Engineer: The target is a DUF306 domain-containing protein from Sphingobacteriaceae, possibly just one domain of it: MKAFRIIILSLLFFSGCRAFNESADQPELADVQWQLLAMNQKPADLGNKAFIRFNDKDRKIAGKAACNSIFADYELTGNKLSFADIGSTKMYCEGLMDQENQIITNLEKTRRFEIKYGLLYLYGSDDLLLTFKKVNTDK

The starting binder is a 117-residue nanobody: QVQLQESGGGLVQAGGSLRLSCKASGISLSKLLVTWYRQAPGKERELVALIFNNGEAYTVDSVKGRFTISRDNVQNTVYLEMNNLKPEDTAVYYCNALDPRSPDDYWGQGTQVTVSS

In silico complex, binder last:
């Protein structure tokens, strides 16, 4: 009786580990540097000056919005995505402030996302707002 | 029924050129975001270039200056002009069309490009 119950318990324990071989795919949103390609379907040409990273442990983003560093809280449910408490440093960079304001405004308007083979699309209610590409962040 | 048909692939010597076409039927490409991807054997599908519905375009750094994406809304076709081809450009090339207002997208079946040394 006791030995049989121990064997059953061991099988359940082992079965749990095998069934949960949970190197399962994580959402590709977090722990990736997303470099901005376009705003409102217009290429931004900002290179490394515009990017975001998502941290899924604290539900925050950090990055750069042309001139200033940016940070925000985010909420994520399925493909619904929104940003709150968007903040930035307050430097002035001649020629970049309009693009920075556009990035921040589009983050404020974001309501959902899609990921397609290294592209991140952020949408408002009806519009494609921002397009990012995945870049290598290990260096 | 919406269909995307890639064509223009083939075997070419290194340094050569090809022009790929992505022709749509059943939907107008004029309001869609169109993307070229490629997939080499044993590798993941990767971005090559995209063109927005306003004609603005982006190409990845590895093909910048060699590949040009363009749109002909009268022919309902998007092109990928590939110049100075290298063996590392060998892949199946896929077009994707995405409605920027919807999660729906469409894929072609791909066209093979093989660049020999």
């Amino acid at each position: 009786m006791k030995a049989f119950r121990i064997i059953i318990l061991s099988l359940l324990f082992f079965s749990g580990c095998r069934a949960f071989n949970e190197s399962a795919d994580q959402p590709e949103l977090a722990d990736v540097q997303w470099q901005l390609l376009a705003m409102n379907q217009k290429p931004a040409d900002l290179g490394n000056k515009a990017f975001i990273r998502f941290n899924d442990k604290d539900r925050k983003i950090a990055g750069k919005a042309a001139c200033n560093s940016i940070f925000a809280d985010y909420e994520l449910t399925g493909n619904k995505l929104s940003f709150a408490d968007i903040g930035s440093t307050k430097m002035y960079c001649e020629g970049l402030m309009d693009q920075e304001n556009q990035i921040i405004t589009n983050l404020e308007k974001t309501r959902r996302f899609e990921i397609k083979y290294g592209l991140l699309y952020l949408y408002g209610s009806d519009d494609l707002l921002l397009t990012f590409k995945k870049v290598n962040t290990d260096k | 029924q919406v269909q995307l048909q890639e064509s223009g692939g083939g075997l070419v010597q290194a340094g050569g050129s090809l022009r790929l076409s992505c022709k749509a039927s059943g939907i107008s490409l004029s309001k869609l975001l169109v993307t070229w991807y490629r997939q080499a054997p044993g590798k993941e599908r990767e971005l090559v270039a995209l063109i927005f519905n306003n004609g603005e375009a982006y190409t990845v750094d590895s093909v910048k200056g060699r590949f040009t994406i363009s749109r002909d809304n009268v022919q309902n076709t998007v092109y990928l002009e590939m110049n100075n081809l290298k063996p590392e450009d060998t892949a199946v090339y896929y077009c994707n069309a995405l409605d920027p207002r919807s999660p729906d997208d469409y894929w072609g079946q791909g066209t093979q490009v093989t660049v020999s040394s």

Where do they meet?

Analyst: On target strands carrying Leu37, Ala38, Arg112, Lys116, Leu119, Tyr121, Tyr123 and Lys133, and on loops carrying Gln41, Pro43, Tyr117 and Leu128. The binder uses all three CDRs and part of its framework. Numbering is sequential along each chain, not an antibody scheme. All structures and binding outcomes here are computed, and none is measured.

Engineer: The starting design is the current lead. What does L98H do in CDR3?

Analyst: Predicted affinity falls. Leu98 rests against target Tyr121, whereas histidine shifts to target Tyr123, packing and hydrogen bonding there. The new bond apparently does not repay the lost nonpolar contact.

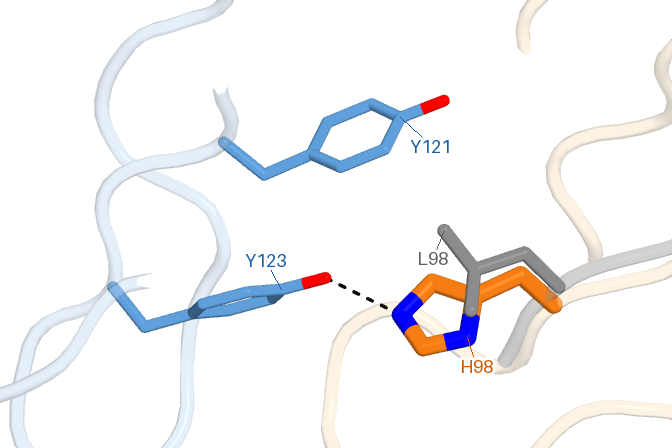
L98H beside target Tyr121 and Tyr123, with the old side chain gray, the new one orange and target residues blue. In every panel, a dashed line is a polar contact in that particular model; the text counts only contacts that most of the models share.

Engineer: What about L50V and F52Q in CDR2, with P100Y and S102D in CDR3?

Analyst: That mutant is far less likely to bind, by the model, and has no reliable placement. In the current lead, Leu50 contacts target Leu119, Phe52 covers target Ala38, Gln41 and Pro43, and Pro100 meets target Gln41 and Leu128. Ser102 only grazes the surface. No single mutation can be blamed.

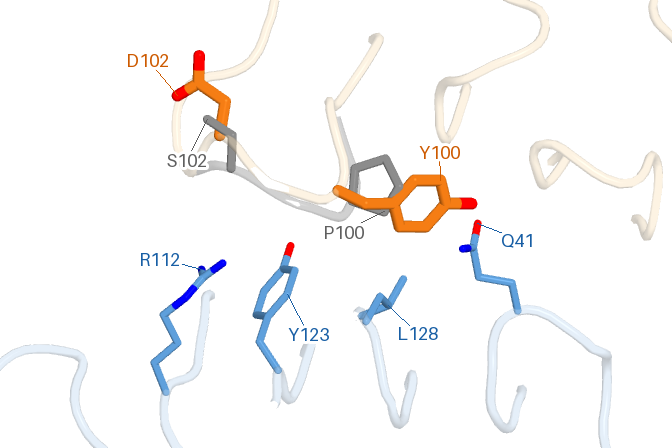
P100Y and S102D, overlaid on the earlier pose, near target Gln41, Arg112, Tyr123 and Leu128.

Engineer: And L50T, F52Y, E56D and S102A together?

Analyst: Predicted binding is greatly reduced, again without a trustworthy pose. Positions 50 and 52 become more polar, and Glu56, which lies against target Pro43, is shortened. Their separate effects cannot be read from this mutant.

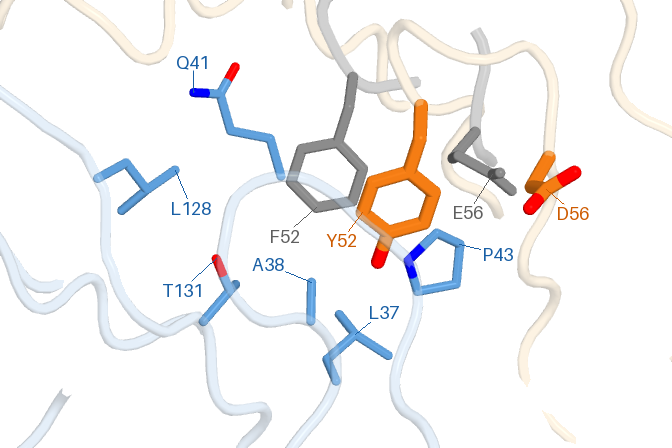
F52Y and E56D with target Ala38, Gln41, Pro43 and Thr131.

Engineer: How does P100Y fare alone?

Analyst: It is computed to be unfavorable. Tyrosine keeps proline's contacts with target Gln41 and Leu128 and adds a backbone-to-backbone hydrogen bond with Leu128. However, binder framework Tyr37 loses its bond to the backbone of target Lys116. Accommodating the large ring may shift the binder.

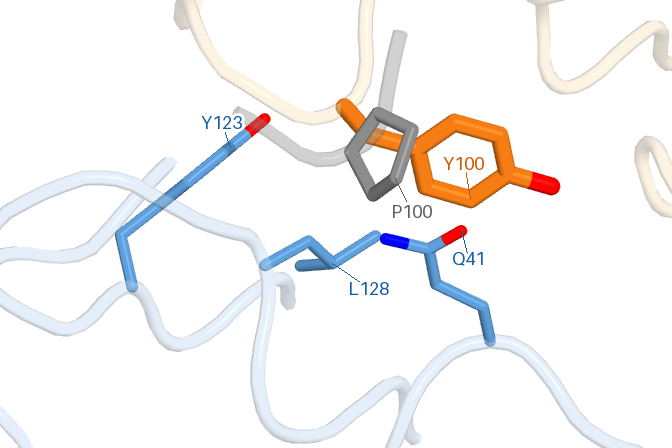
P100Y among target Gln41, Tyr123 and Leu128.

Engineer: What happens with L50E?

Analyst: Predicted affinity drops. Leucine packs against target Leu119, but glutamate only brushes it and target Tyr121, and binder Tyr37 again loses its hydrogen bond. A carboxylate is probably a poor partner for this nonpolar patch.

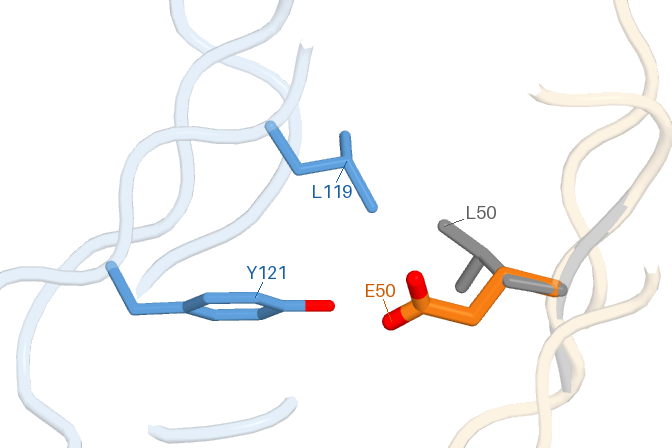
L50E near target Leu119 and Tyr121, with the old binder overlaid on the new pose.

Engineer: And F52L on its own?

Analyst: The model finds it much less likely to bind and cannot place it with confidence. Leucine is still hydrophobic, so the surface formed by target Ala38, Gln41 and Pro43 seems to need the particular size and flat shape of phenylalanine.

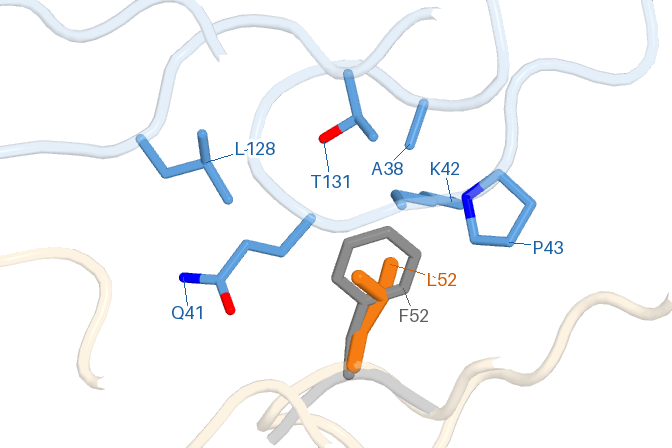
F52L, overlaid on the earlier pose, near target Ala38, Gln41 and Pro43.

Engineer: Suppose L33I in CDR1 is combined with L50F, F52S and R101F.

Analyst: The combination is computed to be strongly unfavorable, with no dependable pose. It alters Leu33, which contacts target Tyr121, enlarges Leu50, removes the Phe52 ring and replaces the peripheral Arg101. Losing that ring might suffice, given F52L, but this mutant does not isolate it.

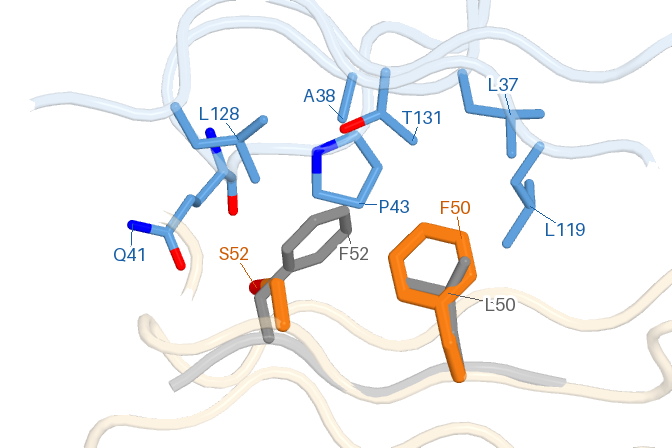
F52S and L50F, overlaid on the earlier pose, near target Leu37, Ala38, Gln41, Pro43 and Leu119.

Engineer: Back at position 98, what does L98Q do?

Analyst: Predicted binding is reduced. Like histidine, glutamine gives up target Tyr121 to hydrogen bond with Tyr123. Binder Arg101 gains contact with target Asp126, but binder Tyr37 loses its bond and Leu50 leaves target Leu119. Both polar replacements suggest that nonpolar packing matters more here.

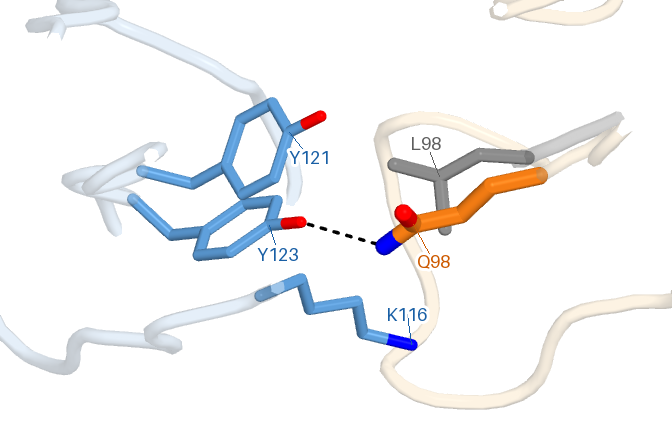
L98Q with target Lys116, Tyr121 and Tyr123.

Engineer: What about T35S in CDR1?

Analyst: This mutant is less likely to bind, by the model. Thr35 lightly touches target Leu119 and Tyr121, while serine makes no lasting contact, and binder Leu50 also comes away from Leu119. Threonine's methyl group may support the neighboring packing.

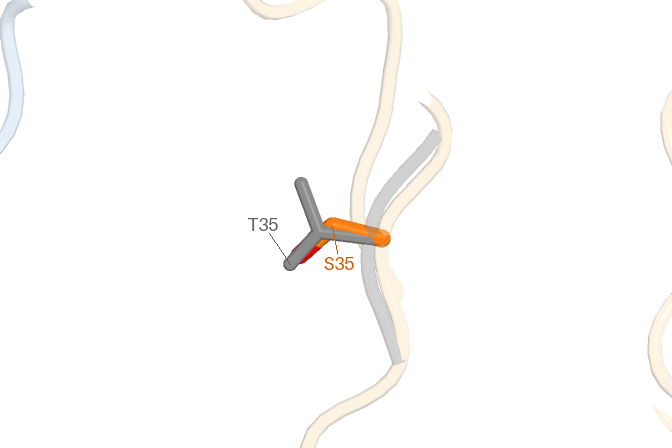
T35S, with the old binder overlaid on the new pose and no target residue close enough to draw.

Engineer: And R101K in CDR3?

Analyst: Predicted binding is essentially unchanged. Arginine skims target Arg112 and Asp126, while lysine forms a salt bridge with target Asp127. Such a bridge may gain little if water solvates the charges just as well. The starting design remains the current lead.

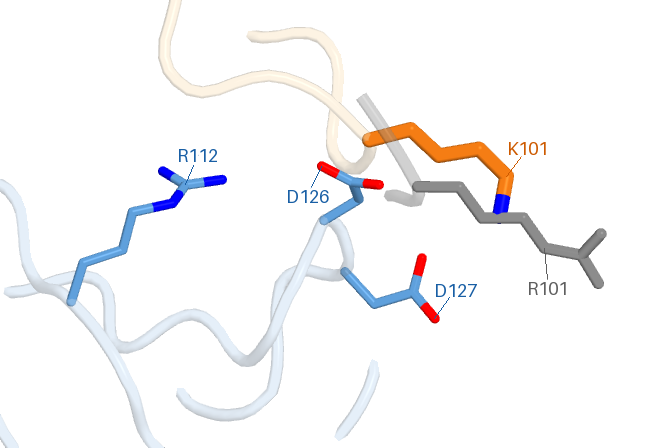
R101K near target Arg112, Asp126 and Asp127.

Engineer: What does P100I do?

Analyst: Predicted affinity rises, and this mutant becomes the current lead. Proline contacts target Gln41 and Leu128; isoleucine keeps Leu128 and hydrogen bonds through its backbone to target Arg112. Binder Leu50 and Phe52 also reach target Leu37, and binder Glu56 reaches target Lys42. Tyrosine replaced the same proline without benefit, so the compact, branched side chain probably matters.

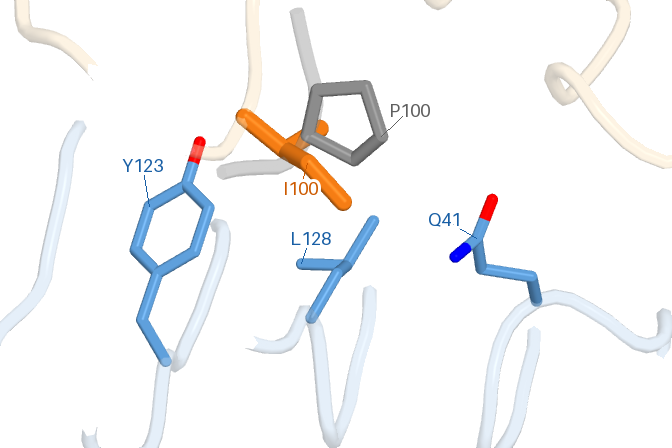
P100I among target Gln41, Tyr123 and Leu128.

Engineer: With Ile100 in place, how does R101K fare?

Analyst: Here it is computed to be unfavorable. Lysine, like arginine, only skims target Arg112 and Asp126, with no salt bridge. Binder Ile100 gains a backbone bond with target Leu128, but binder Leu50 and Phe52 lose target Leu37. That distant loss may be the cost, though the local contacts do not explain it.

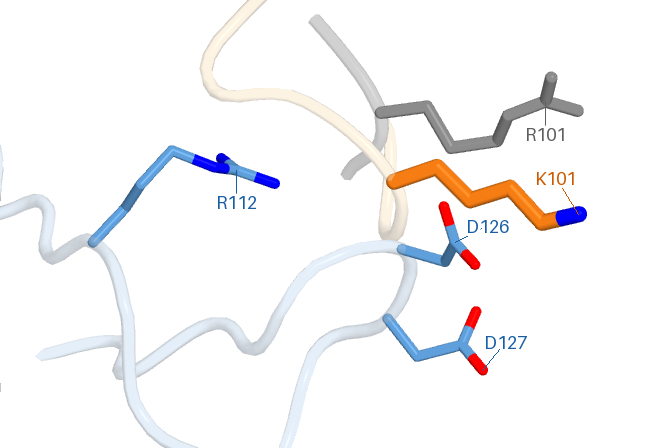
R101K beside target Arg112, Asp126 and Asp127.

Engineer: What about N54S in CDR2?

Analyst: Predicted affinity falls. Asn54 hydrogen bonds to the backbone of target Gln41, which the shorter serine seems unable to reach properly. Binder Ile100 gains packing with Gln41 and binder Asp105 with target Lys116, but binder Leu50 and Phe52 again lose target Leu37.

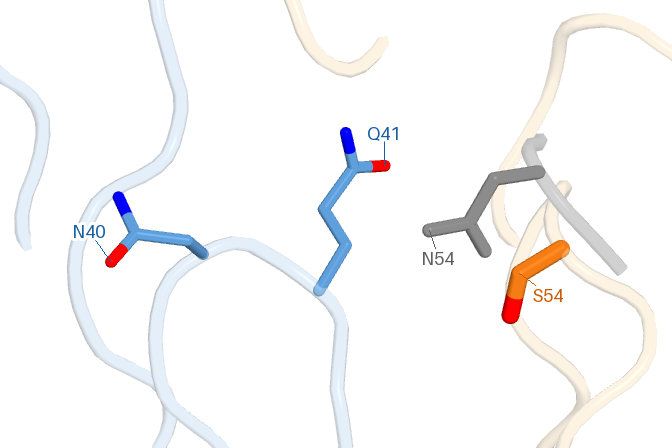
N54S beside target Asn40 and Gln41.

Engineer: And E56N and A57T in CDR2, with S102T and P103G in CDR3?

Analyst: Predicted binding is improved, and all four carry forward into the current lead. Glu56 lies against target Lys42 and Pro43; asparagine keeps Pro43 and hydrogen bonds to the backbone of target Gln41. Binder Asn53 gains a bond from its own backbone to Gln41. Positions 57 and 102 still only graze target Pro43 and Arg112, respectively, while Gly103 approaches target Arg112, Glu114 and Lys116, where proline had no steady contact. A firmer hold on Gln41 is a plausible reason, but no one mutation can take the credit.

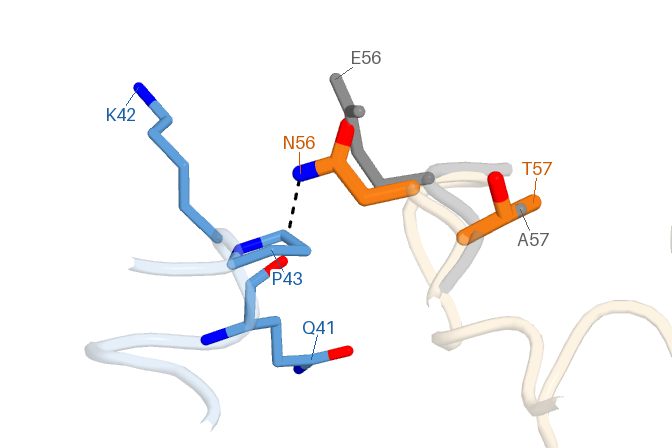
E56N and A57T near target Gln41, Lys42 and Pro43, with the old binder overlaid on the new pose.

Engineer: What does F52Y do by itself?

Analyst: Predicted affinity falls steeply. Tyrosine retains target Ala38, Gln41 and Leu128 and hydrogen bonds to target Thr131, but loses phenylalanine's contacts with target Leu37 and Pro43. Although binder Tyr37 gains target Leu119, binder Leu50 loses Leu37, and the backbone bonds from binder Asn53 and Ile100 disappear. The hydroxyl appears to displace a closely fitted ring.

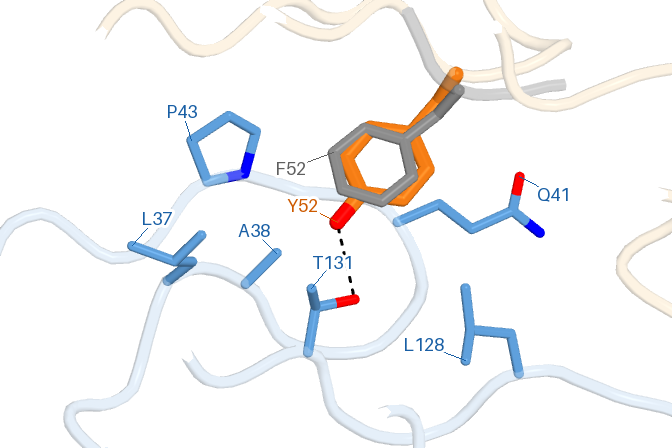
F52Y among target Leu37, Ala38, Gln41, Pro43, Leu128 and Thr131.

Engineer: How does R101K behave in the current lead?

Analyst: Predicted binding stays about level. Arg101 now has a backbone hydrogen bond to target Arg112, while lysine merely brushes Arg112 and Asp126. That bond seems to count for little, and arginine stays.

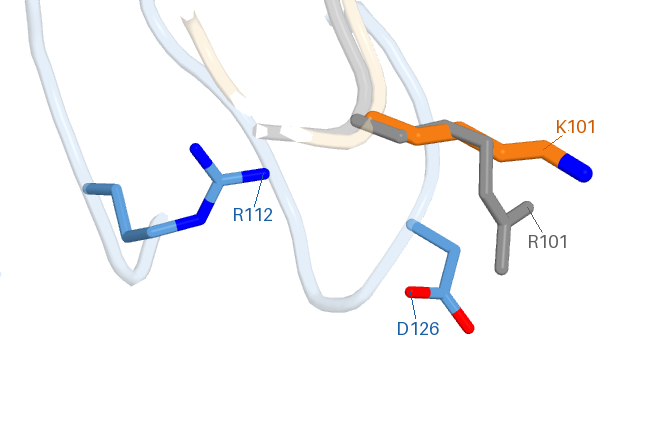
R101K near target Arg112 and Asp126.

Engineer: What about N53P in CDR2?

Analyst: This mutant is more likely to bind, by the model, and becomes the current lead. Proline trades asparagine's backbone bond to target Gln41 for packing against it, and binder Asn54 now packs there and bonds through its own backbone. Binder Tyr37 gains target Leu119, though binder Phe52 loses target Leu37 and Leu128, and binder Ile100 loses its bond to target Arg112. Proline may hold the loop in a shape that suits Gln41.

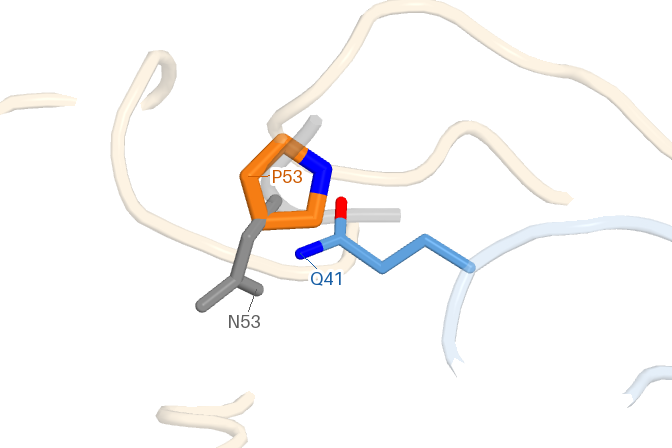
N53P beside target Gln41.

Engineer: Which design comes out best overall?

Analyst: That one, carrying N53P, E56N, A57T, P100I, S102T and P103G. Its predicted binding is far better than the starting design's, and its modelled interface is confident. Its sequence is: QVQLQESGGGLVQAGGSLRLSCKASGISLSKLLVTWYRQAPGKERELVALIFPNGNTYTVDSVKGRFTISRDNVQNTVYLEMNNLKPEDTAVYYCNALDIRTGDDYWGQGTQVTVSS

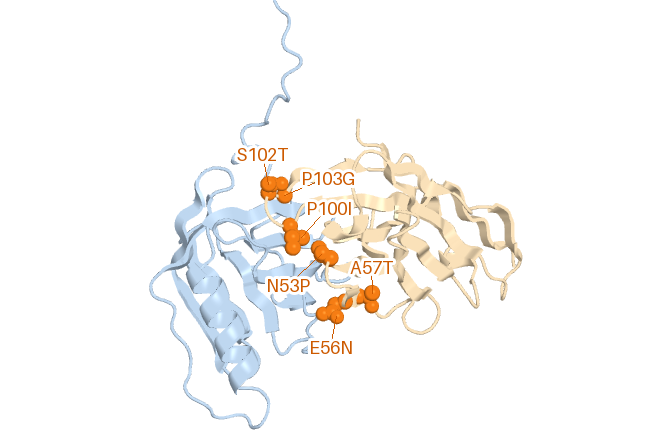
The final complex, with the target pale blue, the binder pale orange and side chains that differ from the start as orange spheres.

Engineer: So what does this target want from a binder?

Analyst: Around target Ala38, Gln41 and Pro43, the predictions favor phenylalanine at binder position 52, proline at 53 and asparagine at 54. Asn56 adds a bond to the Gln41 backbone, though it appears only within a group of mutations.

They also favor aliphatic side chains on the neighboring nonpolar surfaces: Leu50 near target Leu37 and Leu119, Leu98 on target Tyr121 and Ile100 on target Leu128, with threonine kept at 35. Binder Tyr37, Arg45, Leu47 and Trp107 cover target Tyr117 and Leu119, binder Asp105 pairs with target Lys116, and binder Tyr58 bonds to target Lys133, but those positions are never varied.

The predictions argue most strongly against replacing Phe52, even with leucine or tyrosine. They also disfavor glutamate at 50, polar residues at 98, tyrosine at 100 and serine at 35 or 54, and lysine at 101 offers no gain. On this surface, a new hydrogen bond that costs well-fitted nonpolar packing tends to lower predicted affinity.